Designing a nanobody against an HMG box protein

The target is an HMG box domain-containing protein from Glomeraceae fungi, possibly a single domain of it. The site is mostly helical and mixes charged, polar and hydrophobic side chains.

Target sequence: MDFSQEVEEIRQDIANGPPLFPPPINDPNDITLRFKQKTCRRKKCITGYGLLKFFILNQTRARNNLVINKIARDLWVTTTRHNRMAYINLSNQINNIRLEKFGI

Starting nanobody: QVQLVESGGGSVQAGGSLRLSCAASGSTSSLEAMAWFRQAPGKGREGVAVIDTIPYLRDAVKGRFTISQDNAKNTLYLQMNSLKPEDTAMYYCAAYSKSSDDDSDDLSDLFDYWGQGTQVTVSS

The two are predicted to dock like this:
């Protein structure tokens, strides 16, 4: 499957699935449980942009990182500041839970 | 290093058209994608369109704007039709190359190169 064809398929998955804006899951505890094996490199914990990539991976057939990165970048760049802040605030809550529970 | 220079801005009445150009020079073979951003007075910078071979436009401009590029000339274009007063802004060309695997939230960190901007003014 070529790159353009895969991008279009994943955009269809997004259109047919739960909206990515606002974040489809807004309980940071629930996200933390789903993302248990997520390795947080020191000082590079989950960002809002990284969380958008996480939802693309979990809500679509996407498995190619180049496709995920393209779609995430397109969306992050072209969405509203309000939508980006919702993701950033959620990522901060997740990072606080991880710091409190796991010291990471 | 990459340098980006925008041109094509100006004043136009609502319903009019403009075509912005962004000439890229330097180490352009390393670029993964290019984009147009805009910033109205008193507002934050917002992404308008991105292209890496496949274009993507924000919803507010879909059907009115077209992003394209001419790789032979290292030039990015934004064709703007059916212009509205709310399209009034300073328009910036931006580009990014492969960087570290950090996922920054900041749009300024995600793009490595920025032009100085070209003003678009749409009067009613």
């Amino acid at each position: 499957m070529d790159f353009s064809q895969e991008v279009e398929e994943i955009r269809q998955d997004i259109a047919n699935g739960p909206p990515l804006f606002p974040p489809p899951i807004n309980d940071p505890n629930d996200i933390t449980l789903r993302f248990k094996q997520k390795t947080c490199r020191r000082k590079k914990c989950i960002t809002g942009y990284g969380l958008l990539k996480f939802f693309i991976l979990n809500q679509t057939r996407a498995r190619n990182n180049l496709v995920i990165n393209k779609i995430a970048r397109d969306l992050w760049v072209t969405t509203t500041r309000h939508n980006r802040m919702a993701y950033i605030n959620l990522s901060n809550q997740i990072n606080n839970i991880r710091l409190e529970k796991f010291g990471i | 290093q990459v340098q980006l220079v925008e041109s094509g801005g100006g004043s136009v009445q609502a319903g009019g058209s403009l075509r912005l150009s962004c000439a890229a020079s330097g180490s352009t073979s390393s670029l993964e994608a290019m984009a147009w951003f805009r910033q109205a007075p008193g507002k934050g910078r917002e992404g308008v369109a991105v292209i890496d071979t496949i274009p993507y436009l924000r919803d507010a401009v879909k059907g009115r704007f077209t992003i394209s590029q001419d790789n032979a000339k290292n030039t990015l274009y934004l064709q703007m039709n059916s212009l509205k007063p709310e399209d009034t802004a300073m328009y910036y060309c931006a580009a990014y190359s492969k960087s570290s695997d950090d996922d920054s939230d900041d749009l300024s960190d995600l793009f490595d190169y920025w032009g100085q901007g070209t003003q678009v003014t749409v009067s009613s």

Every structure and outcome here is predicted, and none comes from a measurement. Numbering is sequential along each chain and follows no antibody scheme. Mutations are always in the binder, and each variant is built on and compared with the running best.

1. What does L107->P do in CDR3, where leucine rests against target W76, V77 and R84? Result: The variant ranks better and becomes the running best. Proline keeps the same partners, so its rigid ring may help by steadying the loop.

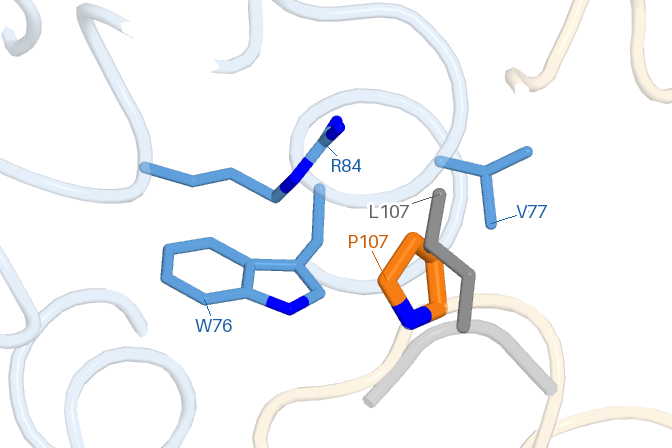
L107->P beside target W76, V77 and R84, with the old side chain gray, the new one orange and target residues blue. The close-ups each come from a single predicted structure, whose polar contacts are dashed; the text counts only contacts that most of the models share.

2. How does Y56->L fare in CDR2, where tyrosine lies against target R11, D74, L75 and T78? Result: It ranks far worse. Leucine reaches only D74 and T78, the pose shifts, and binder G47 loses its backbone hydrogen bond to target V77. Leucine probably lacks the reach and polar tip that suit this partly charged patch.

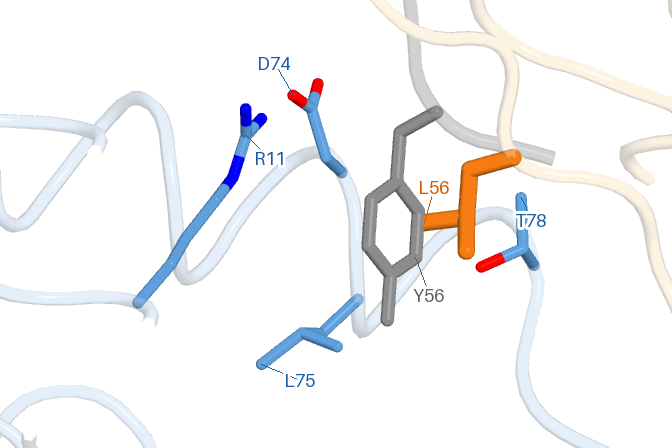
Y56->L with target R11, D74, L75 and T78.

3. What follows from D101->W, at a CDR3 position with no lasting target contact? Result: The ranking is about the same, and the mutation is not kept. Tryptophan only grazes target K53, apparently adding little.

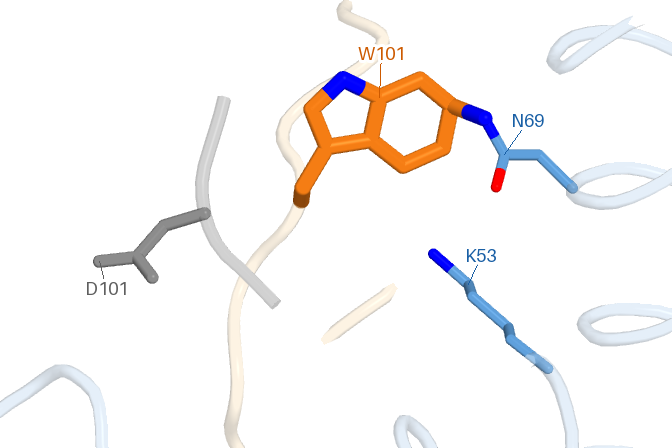
D101->W with target K53 and N69.

4. What happens with P107->N, replacing the proline against target W76, V77 and R84? Result: This variant ranks worse. Asparagine finds no stable partner and the pose shifts. A small polar side chain seems ill suited to this largely hydrophobic spot.

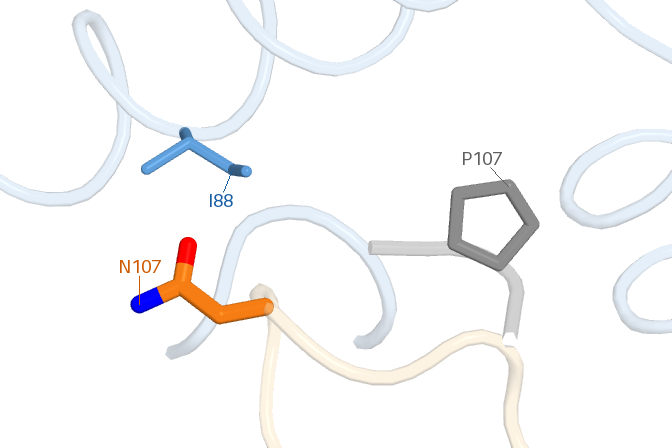
P107->N with target I88.

5. How do R58->L, D102->F and D105->M act together? In CDR2, R58 touches target T78. In CDR3, D102 pairs with target K53, while D105 pairs with target K44, contacts T47 and I88, and hydrogen-bonds to G48, Y49 and W76. Result: They rank far worse. L58 retains target T78, F102 meets target Y49 and W76, and M105 moves to target R81, R84, M85 and I88. Losing the bonds from D105 to the target backbone is a plausible cause, though not isolated.

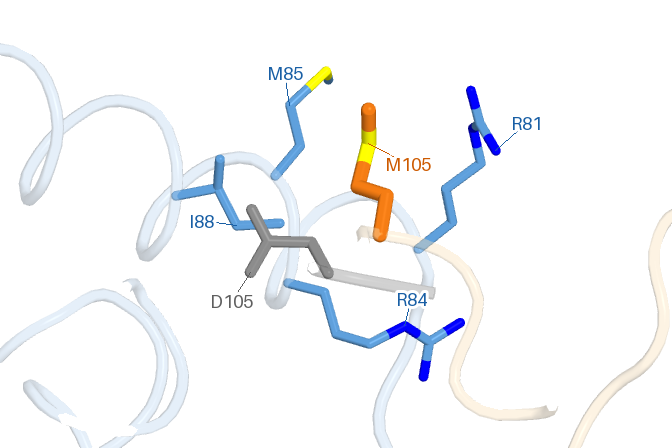
D105->M with target R81, R84, M85 and I88.

6. What does R58->H do where arginine leans on target T78? Result: The design ranks worse. Histidine still touches T78, so the contacts do not explain the drop.

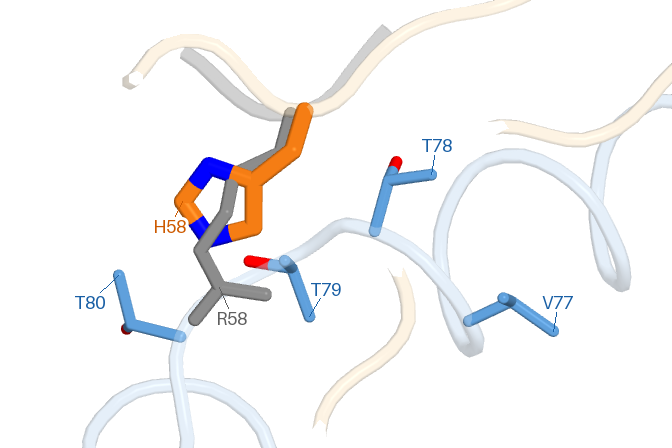
R58->H with target V77, T78, T79 and T80.

7. What comes of A33->D, L57->S and L110->Y? A33 in CDR1 grazes target R73, L57 in CDR2 grazes target T78, and L110 in CDR3 contacts target Y49. Result: The combination ranks far worse. D33 forms a salt bridge with target R73, S57 stays marginal, and Y110 spreads over target Y49, R73, W76 and V77. Binder D52 loses its own bridge to R73, so the aspartates may compete.

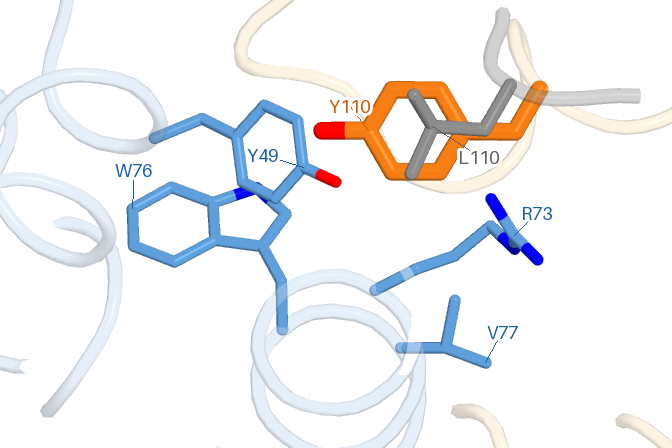
L110->Y with target Y49, R73, W76 and V77.

8. How does I54->Y fare in CDR2, where isoleucine contacts target S4, V7 and K70 and its backbone hydrogen-bonds to K70? Result: It ranks worse. Tyrosine merely brushes S4, suggesting that the ring is too bulky to settle here.

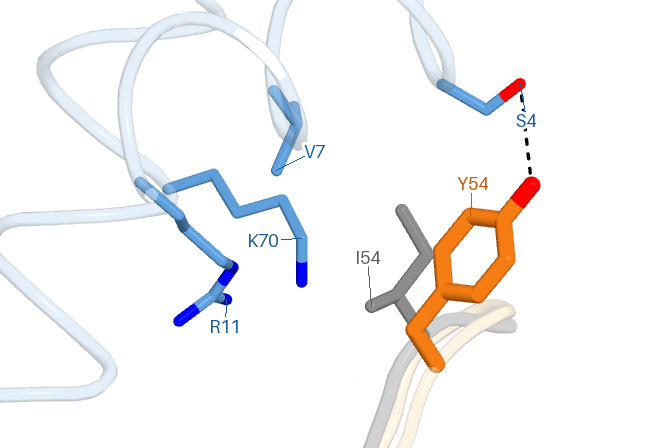
I54->Y with target S4, V7, R11 and K70.

9. What does P107->Y do at the contact with target W76, V77 and R84? Result: The ranking is far worse. Only a faint touch on W76 survives, probably because the ring cannot fit where proline sits.

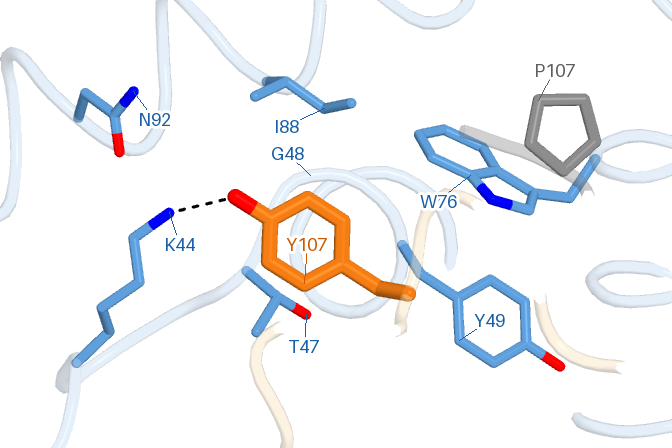
P107->Y with target residues including Y49, W76 and I88.

10. What happens with I54->L, R58->P and P107->R? I54 contacts target S4, V7 and K70, R58 meets target T78, and P107 meets target W76, V77 and R84. Result: The variant ranks about level and is not kept. L54 and P58 preserve the old contacts, while R107 only skims W76. New contacts from binder S108 and L110 to the patch that proline covered may compensate.

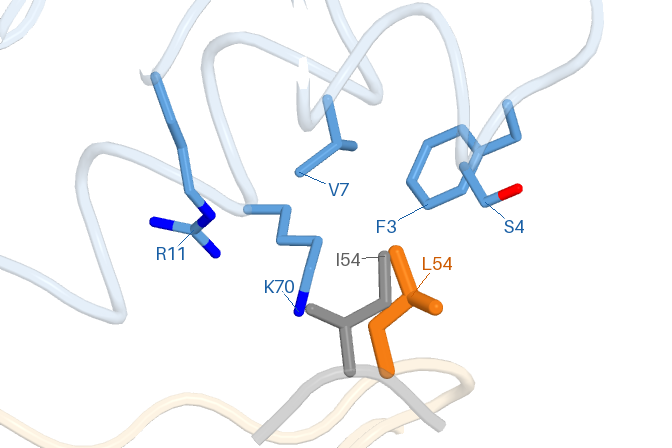
I54->L with target F3, S4, V7, R11 and K70.

11. What does L57->S do alone, given that leucine hardly reaches target T78? Result: It ranks worse. Serine makes the same glancing contact, leaving the loss unexplained.

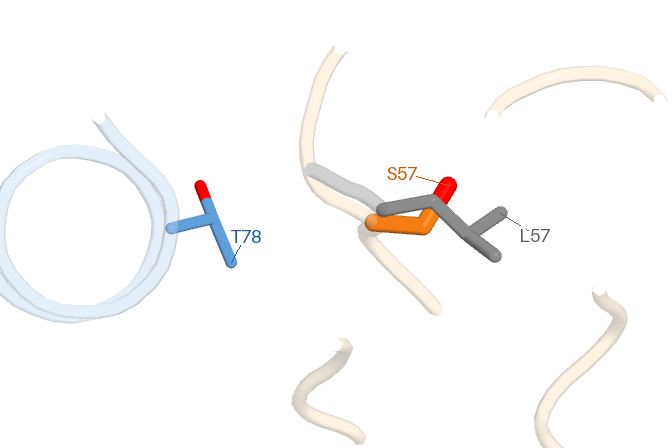
L57->S with target T78.

12. How do L57->Y, Y96->Q and D101->W fare together? L57 grazes target T78, Y96 in CDR3 lies against target R73, and D101 has no steady partner. Result: This variant ranks better, and all three mutations join P107 in the running best. Y57 remains peripheral, Q96 hydrogen-bonds to target R73, and W101 covers target L66, N69, K70 and R73. Binder E32 also gains a salt bridge to K70. A better fit around these basic residues may explain the gain, but no single mutation can be credited.

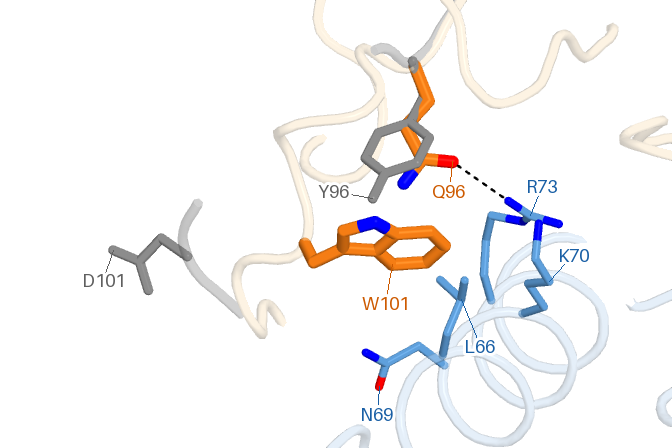
D101->W and Y96->Q with target L66, N69, K70 and R73.

13. What follows from D103->W in CDR3, where aspartate touches target Y49 and pairs with K53? Result: The ranking hardly moves, and the running best stands. W103 only brushes target T47, and binder W101 loses target L66, N69 and K70, so these contacts and the salt bridge appear dispensable.

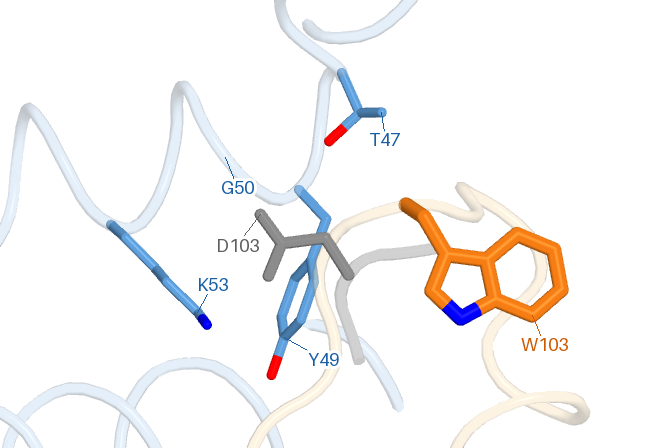
D103->W with target T47, Y49, G50 and K53.

14. What do L31->I, R58->A and D102->A do? L31 in CDR1 and D102 lack steady partners, while R58 touches target T78, hydrogen-bonds to the T79 backbone and sits near the like-charged R84. Result: They rank about the same and are not kept. I31 stays clear, A58 retains target T78, and A102 grazes target Y49. Relief of charge repulsion may offset the lost hydrogen bond.

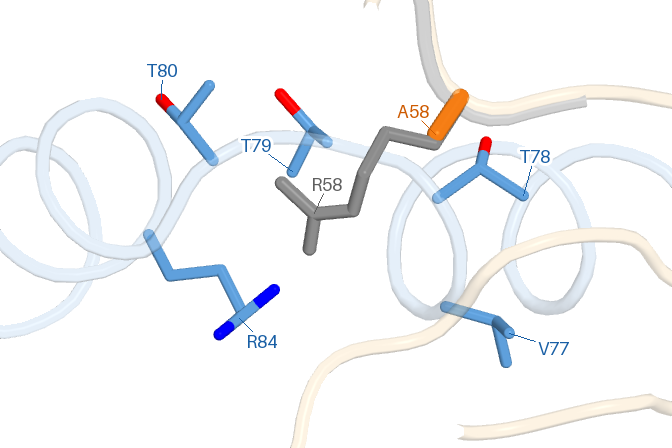
R58->A with target V77, T78, T79, T80 and R84.

15. How does E32->N fare in CDR1, where glutamate forms a salt bridge with target K70? Result: With the ranking essentially unchanged, E32 stays. Asparagine skims target R73, while binder D52 and I54 settle against K70, perhaps making up for the bridge.

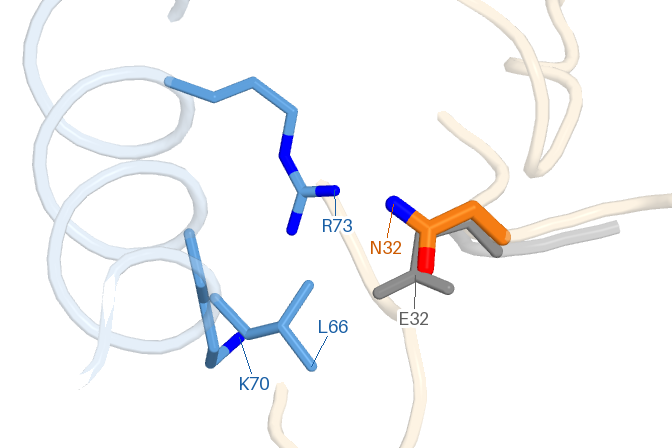
E32->N with target L66, K70 and R73.

16. What comes of Y56->E, Y57->L and D102->E? Y56 contacts target R11, D74, L75 and T78, Y57 grazes T78, and D102 has no lasting contact. Result: The variant roughly ties and is set aside. E56 keeps target R11, D74 and T78 and adds a salt bridge to R11, while L57 and E102 remain marginal. Holding R11 may be what glutamate achieves at position 56 and leucine does not.

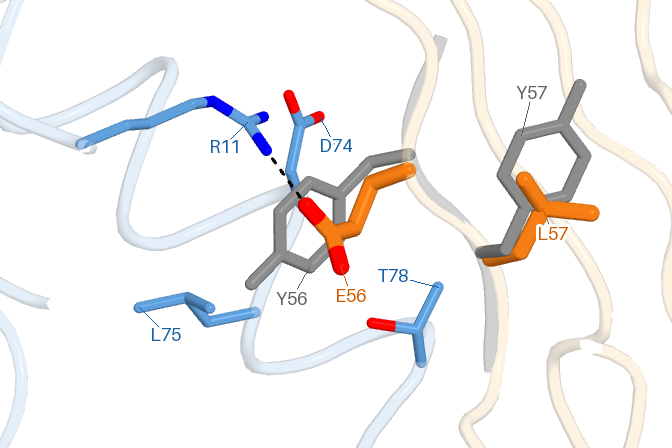
Y56->E and Y57->L with target R11, D74, L75 and T78.

17. What happens with P55->Y, R58->V and S104->G? P55 in CDR2 brushes target R11, R58 engages target T78 and T79, and S104 in CDR3 skims target Y49 and W76. Result: Together they rank worse. Y55 reaches target F3 and K70, V58 loses steady contact, and G104 stays marginal. Binder G47 loses its bond to target V77, and binder T53 and I54 leave target S4, suggesting that CDR2 sits less well.

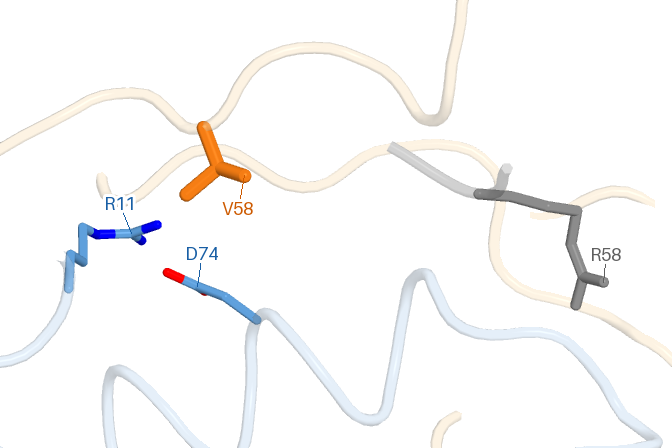
R58->V with target R11 and D74.

18. What does the reversal W101->D do, with tryptophan lying across target L66, N69, K70 and R73? Result: It ranks about the same, and W101 stays. Aspartate has no steady partner. The gain in variant 12 therefore probably owes more to Q96, Y57 or both.

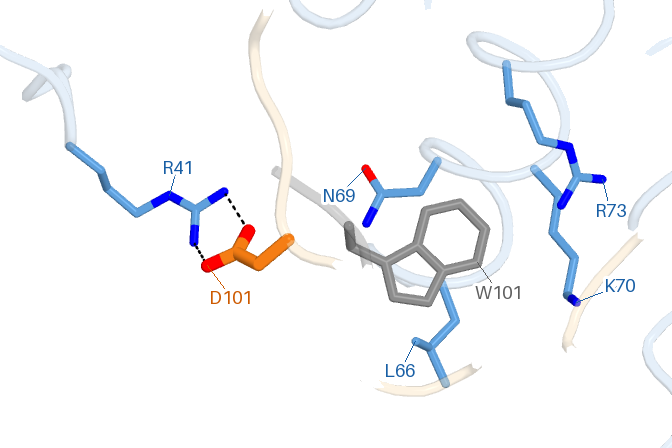
W101->D with target R41, L66, N69, K70 and R73.

19. How does A33->D fare alone, where alanine now rests against target R73? Result: The design ranks far worse. D33 gains a salt bridge to R73, but binder D52 no longer lies against that arginine, and binder E32 loses its bridge to target K70. As in variant 7, an extra acid may disrupt the existing charge network.

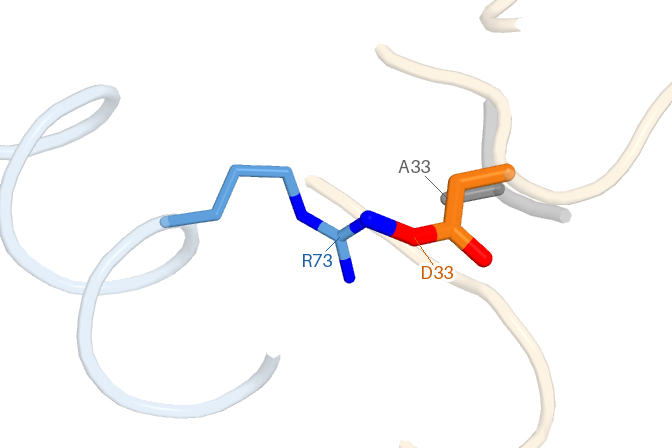
A33->D with target R73.

The overall best is variant 12, which carries L57->Y, Y96->Q, D101->W and L107->P. It ranks far better than the start, and its interface is predicted with confidence.

Final nanobody: QVQLVESGGGSVQAGGSLRLSCAASGSTSSLEAMAWFRQAPGKGREGVAVIDTIPYYRDAVKGRFTISQDNAKNTLYLQMNSLKPEDTAMYYCAAQSKSSWDDSDDPSDLFDYWGQGTQVTVSS

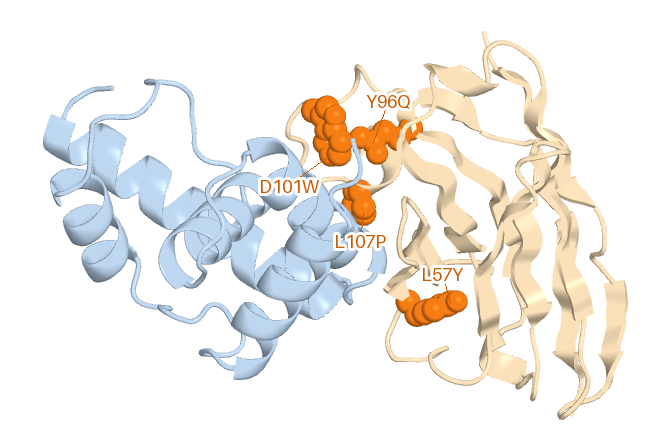
The final complex, with the target pale blue, the binder pale orange and side chains that differ from the start as orange spheres.

The predictions favor a binder that covers target W76 and V77 with hydrophobic groups: a compact proline at 107, supported by binder F37, F111 and the backbone bond from G47. In CDR2, they favor an aliphatic residue at 54 and a side chain at 56 that reaches target R11, either tyrosine or possibly glutamate.

Around target K70 and R73, the favored binder has a small alanine at 33, an acid at 52 and glutamine at 96. Aspartate at 105 appears to anchor CDR3 to the backbone of target G48 and Y49. Positions 96 and 105 change only alongside others, so their roles are inferred. Binder positions 32, 101 and 103 tolerate the replacements tried.

The predictions disfavor aspartate at 33, tyrosine at 54, leucine at 56, serine at 57, histidine at 58, and asparagine or tyrosine at 107. They give no automatic reward for a new salt bridge or a broader contact.